Client: How does a small protein grip a site that mixes exposed backbone, acidic side chains and greasy patches? The target is a calcium-binding protein from Pseudomonas.

Target: KGNDTLLGTFNSDTYLFELGDGQDTIIELSGNDTLLFTQDINSTDLWLQRTGNNLELSVLGSDDKVTISNWYASASNHVETIKTADGKTLLDSQVQNLVNAMAAFAPPTAGNSNLTPEQRAQLEVVIAANWH

Starting minibinder: GSGNIVIARSDGEVYVAPAHNTSRDNWIKLEDLSDADLDEYFVRDNRRAVEAIGARSPAMRRAYARLLEVYERRRAA

Predicted structure:
């Protein structure tokens, strides 16, 4: 597996991501697009952070990551819907709530999660409030 | 389908996949694209999307250059 860059279309696209897919970058065009995390990647497994103008969704416990290029440069660069294996959905309008909440913690090392029980409980409240 | 996404792998390989299902099982290597698939990519105006975005991504610029090279080679044959 390599690290991949995926270019969407001007229409609706569905990007599937599974454990073992590595570190991929999505370059989004317009349309109503979905990012679907499959194969046991649940809403509680995702760490969301801003890097430059990009949104990064890291899979806790692995080196896997999805980067959405230029998310913060324009709303037109958003995937609109993010779905996970536990049946939860996150809308693009709610992404920033998670990014802000997670910015209060040290980012986990790739393949490693170092959250304290208190940090985990606080994060789970924010996750539950935004992933539906 | 309604189009194909283009995938540029870090090792230089290029793939396409249906926009509605990008599971890696559906990825087709550039050299394995049928003439019909290659024509669909350029005829259905995905060329304009790739050209517009390729200026913002060196990896996509390289992937587009390879697609165009294969397309031109097959047309000339």
């Amino acid at each position: 597996k390599g690290n991949d860059t995926l270019l969407g279309t001007f229409n609706s696209d569905t990007y599937l991501f599974e454990l073992g897919d590595g570190q991929d970058t999505i370059i989004e065009l317009s349309g109503n697009d979905t990012l679907l995390f499959t194969q046991d990647i649940n809403s509680t497994d995702l760490w969301l952070q801003r890097t430059g103008n990009n949104l990064e969704l890291s899979v806790l416990g692995s080196d896997d990551k999805v980067t959405i290029s230029n998310w913060y440069a324009s709303a037109s660069n958003h995937v609109e819907t993010i779905k996970t294996a536990d049946g939860k959905t996150l809308l693009d309008s709610q992404v920033q709530n998670l990014v802000n909440a997670m910015a209060a913690f040290a980012p986990p090392t790739a393949g490693n999660s170092n959250l304290t029980p208190e940090q985990r409980a606080q994060l789970e409240v924010v996750i539950a409030a935004n992933w539906h | 389908g309604s189009g194909n996404i283009v995938i540029a792998r870090s090792d230089g390989e290029v793939y396409v996949a249906p926009a509605h299902n990008t599971s890696r099982d559906n990825w087709i290597k550039l050299e394995d694209l049928s003439d019909a698939d290659l024509d669909e990519y350029f005829v259905r105006d995905n060329r304009r999307a790739v050209e517009a975005i390729g200026a913002r991504s060196p990896a996509m610029r390289r992937a587009y250059a390879r697609l165009l090279e294969v397309y031109e080679r097959r047309r000339a044959a």

Consultant: The binder lays its first strand alongside target Asn3 to Leu7, while its loops and helices cover neighbouring side chains. All structures and binding effects here are computed, with nothing measured. Each variant mutates the binder and is compared with the incumbent, the best design so far.

Client: What about Ala19Ser, Tyr41Asn and Ser57Asp?

Consultant: Loop residue Ala19 shares a backbone hydrogen bond with target Thr14, helical Tyr41 has no lasting contact, and loop residue Ser57 grazes target Thr5 and Ile27. The trio is predicted to strengthen binding and becomes the incumbent. Ser19 keeps the bond, Asp57 rests against target Ile27, and binder Asn21 reaches target Leu16. Closer packing may help, but no mutation can be credited alone.

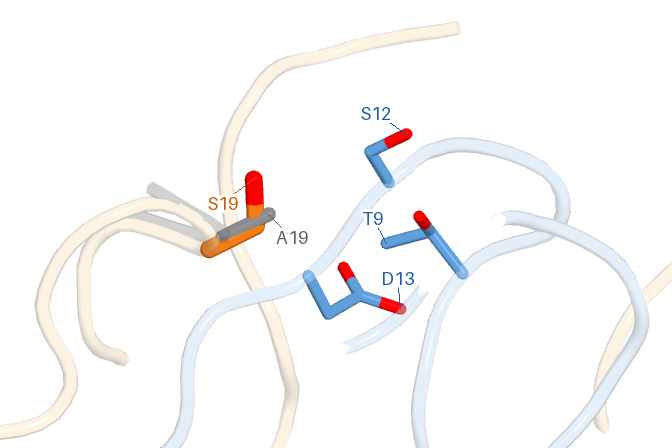
Ala19Ser near target Thr9, Ser12 and Asp13, with the old side chain gray, the new orange and target residues blue. Dashes in these pictures mark polar contacts in a single prediction; some don't hold up in repeat predictions, and the text doesn't count them.

Client: Ile5Ala, Arg48Val and Arg56Lys?

Consultant: Strand residue Ile5 contacts target Leu6, helical Arg48 meets target Phe10, and loop residue Arg56 brushes target Asn70. These are predicted to weaken binding greatly. Positions 48 and 56 keep their contacts, but Ala5 only skims target Leu7, suggesting a costly loss of hydrophobic bulk.

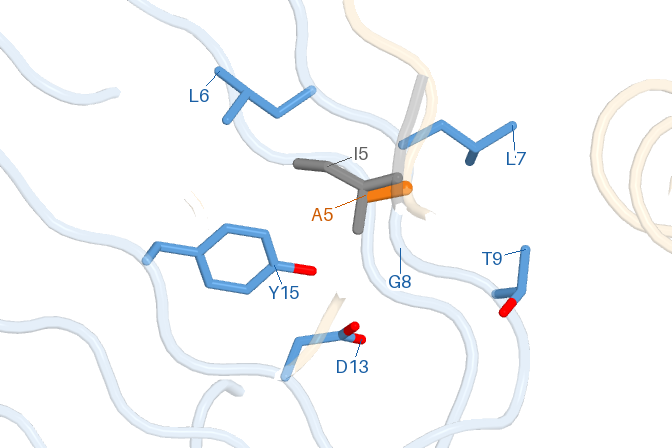
Ile5Ala with target Leu6, Leu7, Asp13 and Tyr15.

Client: Ile5Val, Arg9Tyr and Arg24Tyr?

Consultant: Ile5 lies against target Leu6. Strand residue Arg9 forms a salt bridge with target Asp4, and loop residue Arg24 with target Asp4, Asp21 and Asp24. The changes are expected to weaken binding sharply. Val5 loses its partner, and Tyr24 offers hydrogen bonds in place of charge pairs. Binder positions 7 and 9 take over the backbone bonds of 6 and 8, so the strand apparently slips.

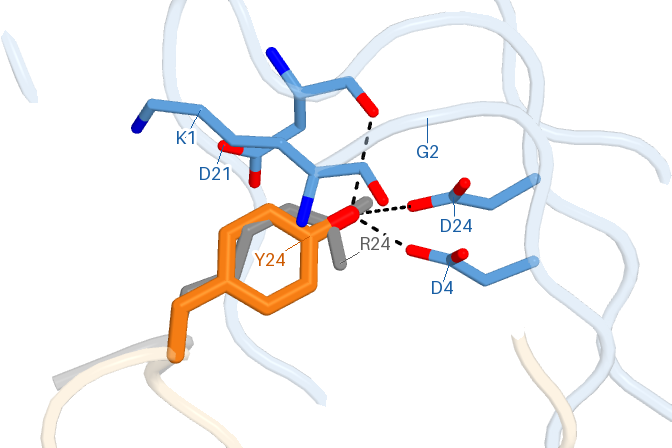
Arg24Tyr with target Lys1, Asp4, Asp21 and Asp24.

Client: Ser10His, Ser19Thr and Asn21Tyr?

Consultant: All sit in loops: Ser10 nestles against target Asn3 and hydrogen-bonds to its backbone, Ser19 bonds to target Thr14, and Asn21 touches target Leu16. Together they are predicted to weaken binding substantially. Tyr21 adds contact with target Thr14, but Thr19 lets go and His10 retains only its backbone pairing. The larger side chains may disturb close backbone approaches.

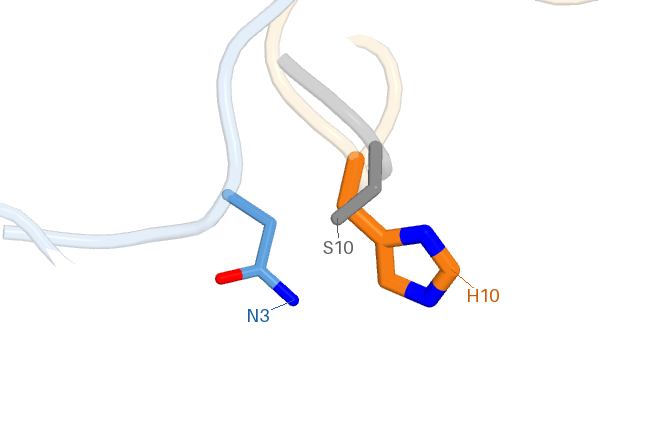
Ser10His beside target Asn3.

Client: Ser19Ala, Trp27Arg and Ala55Asp?

Consultant: In the loops, Ser19 bonds to target Thr14, Trp27 leans on target Asp4, and Ala55 has no stable partner. This variant is predicted to strengthen binding and takes over as incumbent. Ala19 keeps the backbone bond, Asp55 stays free, and Arg27 forms a salt bridge with target Asp4. Complementary charge plausibly contributes.

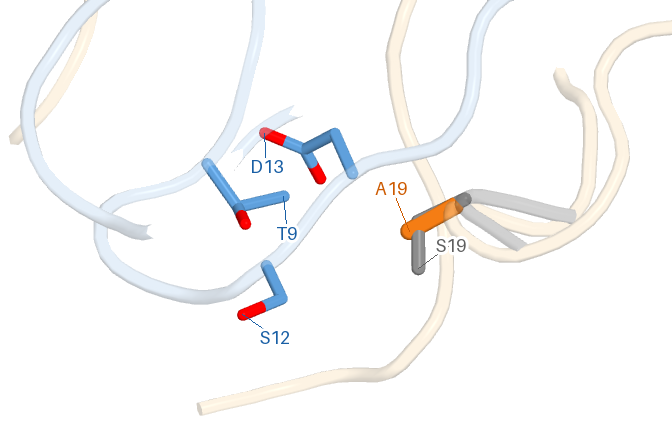
Ser19Ala near target Thr9, Ser12 and Asp13.

Client: Arg9Leu, Ser23Gln and Arg27Lys?

Consultant: Both arginines pair with target Asp4, Arg9 also touches target Gly2, and loop residue Ser23 meets target Leu16. The set is predicted to weaken binding severely, and no reliable bound arrangement emerges. Lysine preserves charge whereas leucine removes it, making position 9 a suspect.

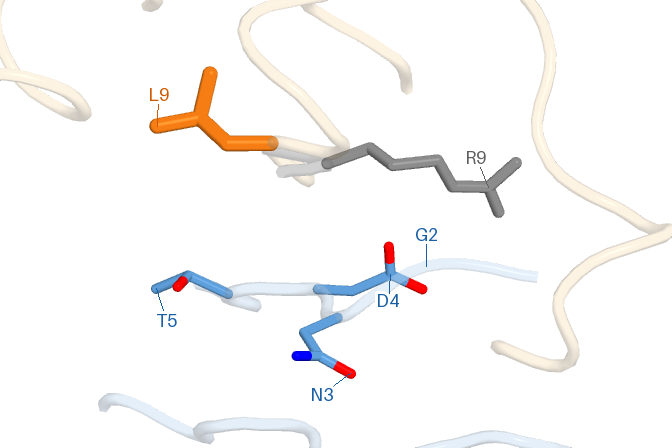
Arg9Leu with target Gly2, Asn3, Asp4 and Thr5.

Client: Ala8His, Val50Ile and Arg56His?

Consultant: Strand residue Ala8 pairs with target Thr5's backbone. Helical Val50 lightly touches target Leu7, as Arg56 does target Asn70. The prediction is that these weaken binding. His8 keeps the pairing, Ile50 meets target Leu7 more fully, and His56 loses touch. Those contacts do not explain the decline well.

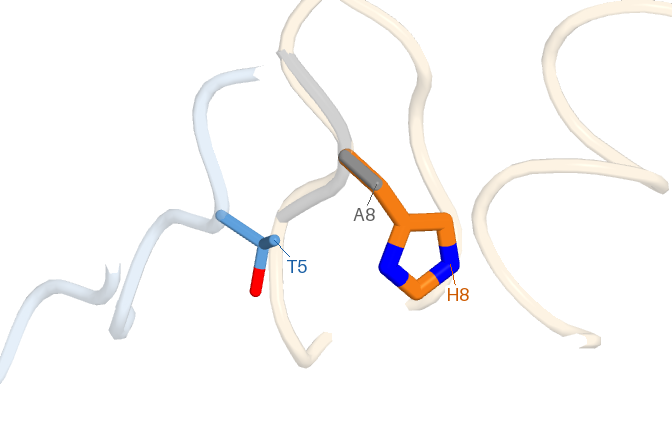
Ala8His beside target Thr5.

Client: Asn4Trp, Arg27Trp and Asp55Ala?

Consultant: Strand residue Asn4 grazes target Thr9, Arg27 pairs with target Asp4, and Asp55 is free. This combination is computed to weaken binding. Trp4 gains nothing, Trp27 trades the salt bridge for simple contact, and binder Ile7 loses target Asp4. Undoing two earlier mutations may surrender their benefit, though Trp4 could also be responsible.

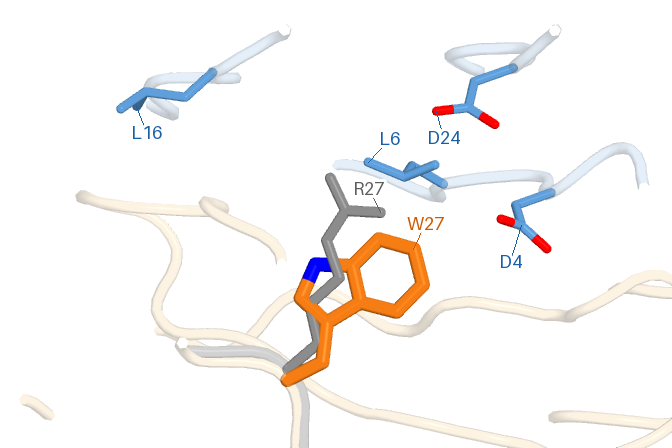
Arg27Trp with target Asp4, Leu6, Leu16 and Asp24.

Client: Arg9Tyr, Arg24Val and Arg27Asn?

Consultant: Arg9 and Arg27 pair with target Asp4, and Arg24 with target Asp21. Replacing them is predicted to weaken binding drastically, leaving the binder's placement uncertain. The acidic patch probably needs some of the positive charge removed here.

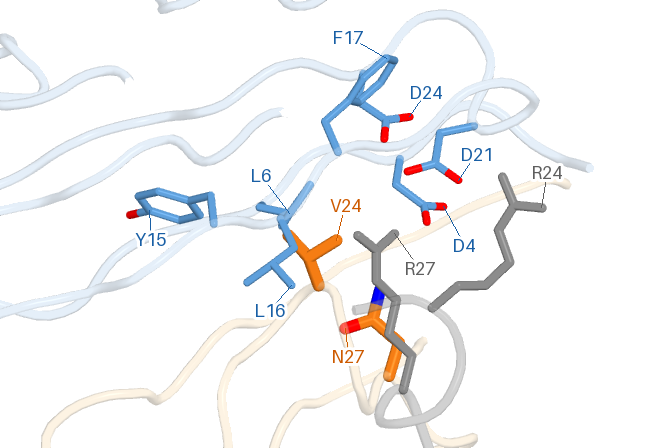
Arg24Val and Arg27Asn, overlaid on the incumbent's pose, with target Asp4, Leu16, Asp21 and Asp24.

Client: Ala19Met, Arg48His and Ile53Leu?

Consultant: Ala19 bonds to target Thr14, Arg48 now only brushes target Phe10, and helical Ile53 contacts target Leu7 and Ile27. They are expected to weaken binding. Met19 adds target Asn11, but Leu53 loses target Leu7 and binder Arg24 loses its salt bridge. Leucine's different branching may fit less well.

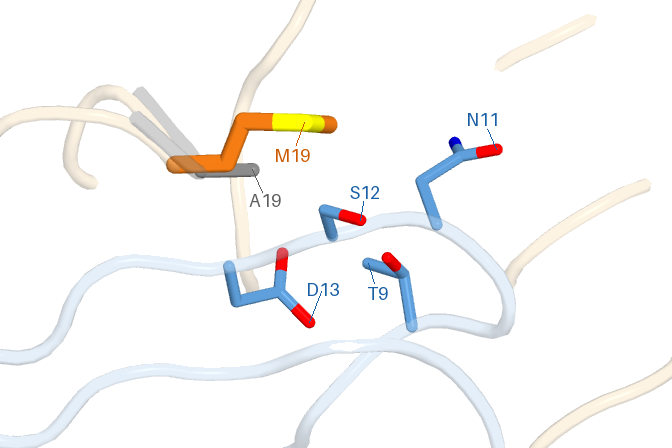
Ala19Met with target Thr9, Asn11, Ser12 and Asp13.

Client: Arg27Phe, Ala52Arg and Arg56Met?

Consultant: Arg27 pairs with target Asp4, helical Ala52 touches target Phe10, and Arg56 skims target Asn70. Predicted binding is about unchanged, so the incumbent stays. Phe27 hardly reaches target Asp4, while Arg52 meets target Leu29 and Met56 settles against target Asn70. Either these contacts compensate or that salt bridge matters only modestly.

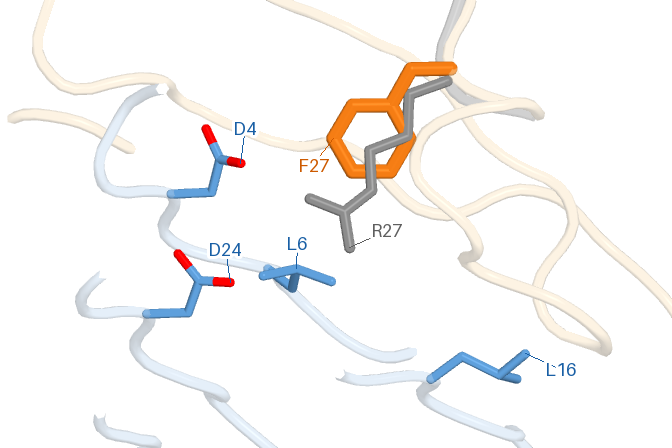
Arg27Phe with target Asp4, Leu6, Leu16 and Asp24.

Client: Asn4Ile, Asp57Ser and Ala59Arg?

Consultant: Asn4 grazes target Thr9, Asp57 rests on target Ile27, and Ala59, in the second helix, has no steady partner. The variant is predicted to strengthen binding and is carried forward. Ile4 and Ser57 touch only lightly, but Arg59 hydrogen-bonds to target Thr5 and the backbone of target Asn3. Binder Ile5 shifts toward target Asp13 and Tyr15, and binder Ser23 bonds to target Glu18. Arginine's reach is a plausible cause, though it is not isolated.

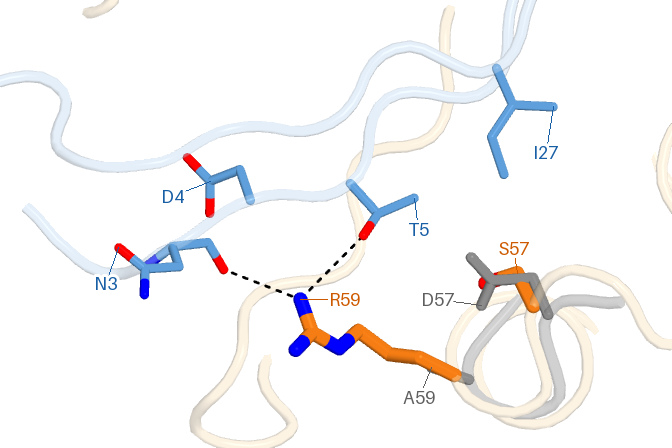
Asp57Ser and Ala59Arg with target Asn3, Asp4, Thr5 and Ile27.

Client: Ser23Thr, Arg27Asp and Arg48Gln?

Consultant: Ser23 bonds to target Glu18, Arg27 pairs with target Asp4, and Arg48 lies against target Phe10. These are modelled to weaken binding considerably. Thr23 swaps its hydrogen bond for contact with target Leu16, Gln48 nearly lets go, and Asp27 disengages. A carboxylate beside target Asp4 probably brings repulsion.

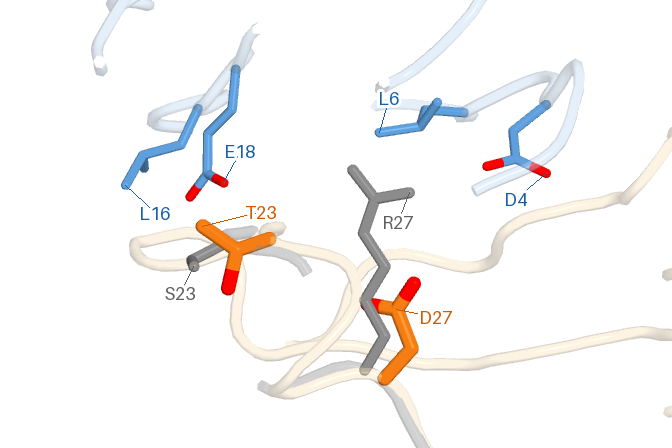
Ser23Thr and Arg27Asp with target Asp4, Leu6, Leu16 and Glu18.

Client: Asp11Asn, His20Asn and Asp55Gly?

Consultant: Of these loop residues, only His20 touches the target, faintly, at Thr14. The prediction shows little difference in binding, and the incumbent stands. The replacements are equally detached, suggesting tolerant, peripheral positions.

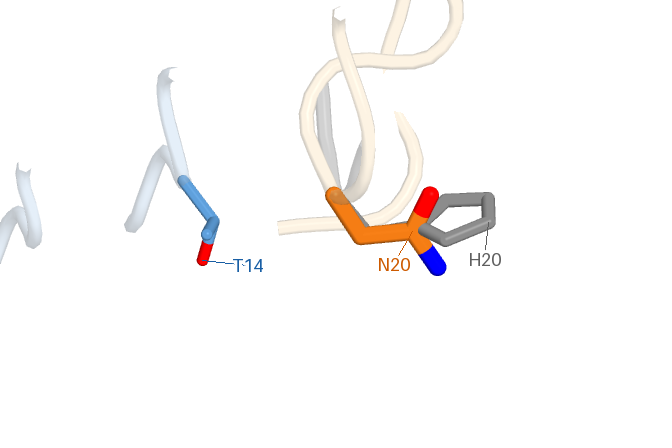
His20Asn beside target Thr14.

Client: Ala8Val, Asp45Glu and Ile53Val?

Consultant: Ala8 pairs with target Thr5, helical Asp45 brushes target Phe10, and Ile53 contacts target Leu7 and Ile27. The mutations are predicted to weaken binding by a wide margin. Val8 keeps the backbone bond, but Glu45 loses touch and Val53 scarcely reaches its partners. Binder Ala49 also leaves target Phe10, so the helix may sit more loosely.

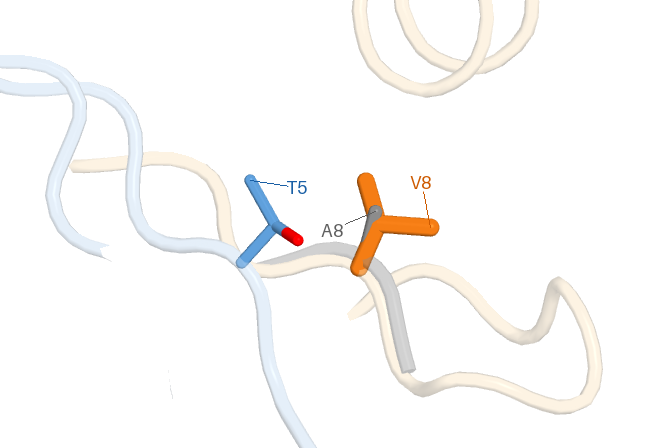
Ala8Val beside target Thr5.

Client: Arg9Thr, Ala19Pro and Arg27Ala?

Consultant: The arginines pair with target Asp4, and Ala19 bonds to target Thr14. This set is expected to weaken binding heavily, with no dependable placement. Likely causes are the two lost charges and proline, which has no backbone NH to donate.

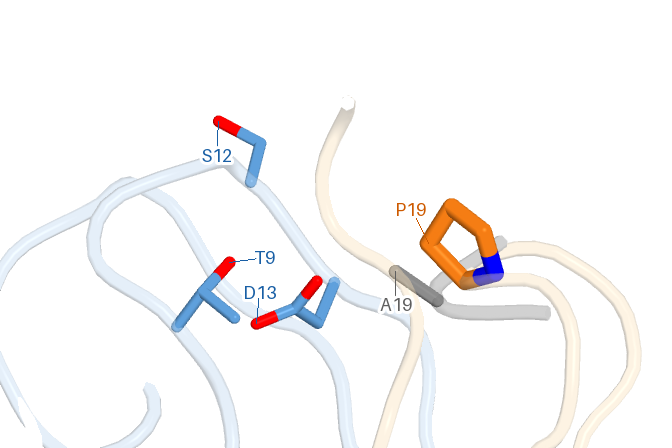
Ala19Pro near target Thr9, Ser12 and Asp13.

Client: Which design is best overall?

Consultant: The incumbent formed by Asn4Ile, Asp57Ser and Ala59Arg. It is predicted to bind far more strongly than the start, with a confidently modelled interface. Its net mutations are Asn4Ile, Trp27Arg, Tyr41Asn, Ala55Asp and Ala59Arg, since positions 19 and 57 revert.

Final sequence: GSGIIVIARSDGEVYVAPAHNTSRDNRIKLEDLSDADLDENFVRDNRRAVEAIGDRSPRMRRAYARLLEVYERRRAA

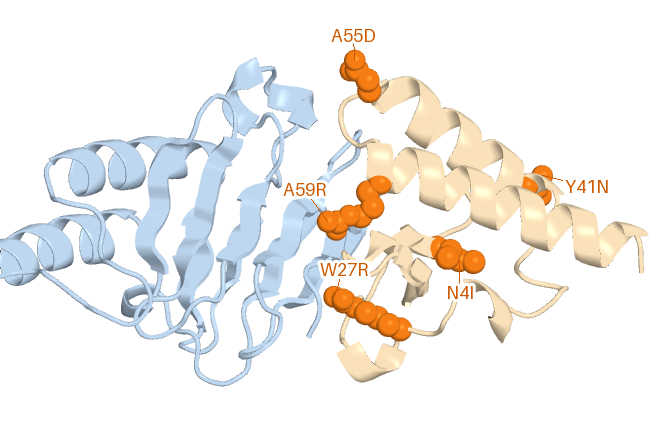
The final complex, target pale blue and binder pale orange, with side chains that differ from the start as orange spheres.

Client: What does this target want from a binder?

Consultant: With the caveat that mutations come in groups, the predictions favor backbone pairing from binder Val6, Ala8 and Ser10 to target Leu7, Thr5 and Asn3. Positions 8, 10 and 19 seem best kept small. They also favor positive charge, with binder Arg9 facing target Asp4 and binder Arg24 facing target Asp21. Arg27 supports this but appears more replaceable, and Arg59 adds hydrogen bonds along the target strand.

For hydrophobic contact, they favor isoleucine at binder positions 5 and 53, with Ile7 against target Leu6, Ala49 against target Phe10, and Met60 against target Leu7. They argue against shrinking Ile5 or Ile53, stripping the arginines from the acidic patch, placing an acid at 27, or putting proline at 19.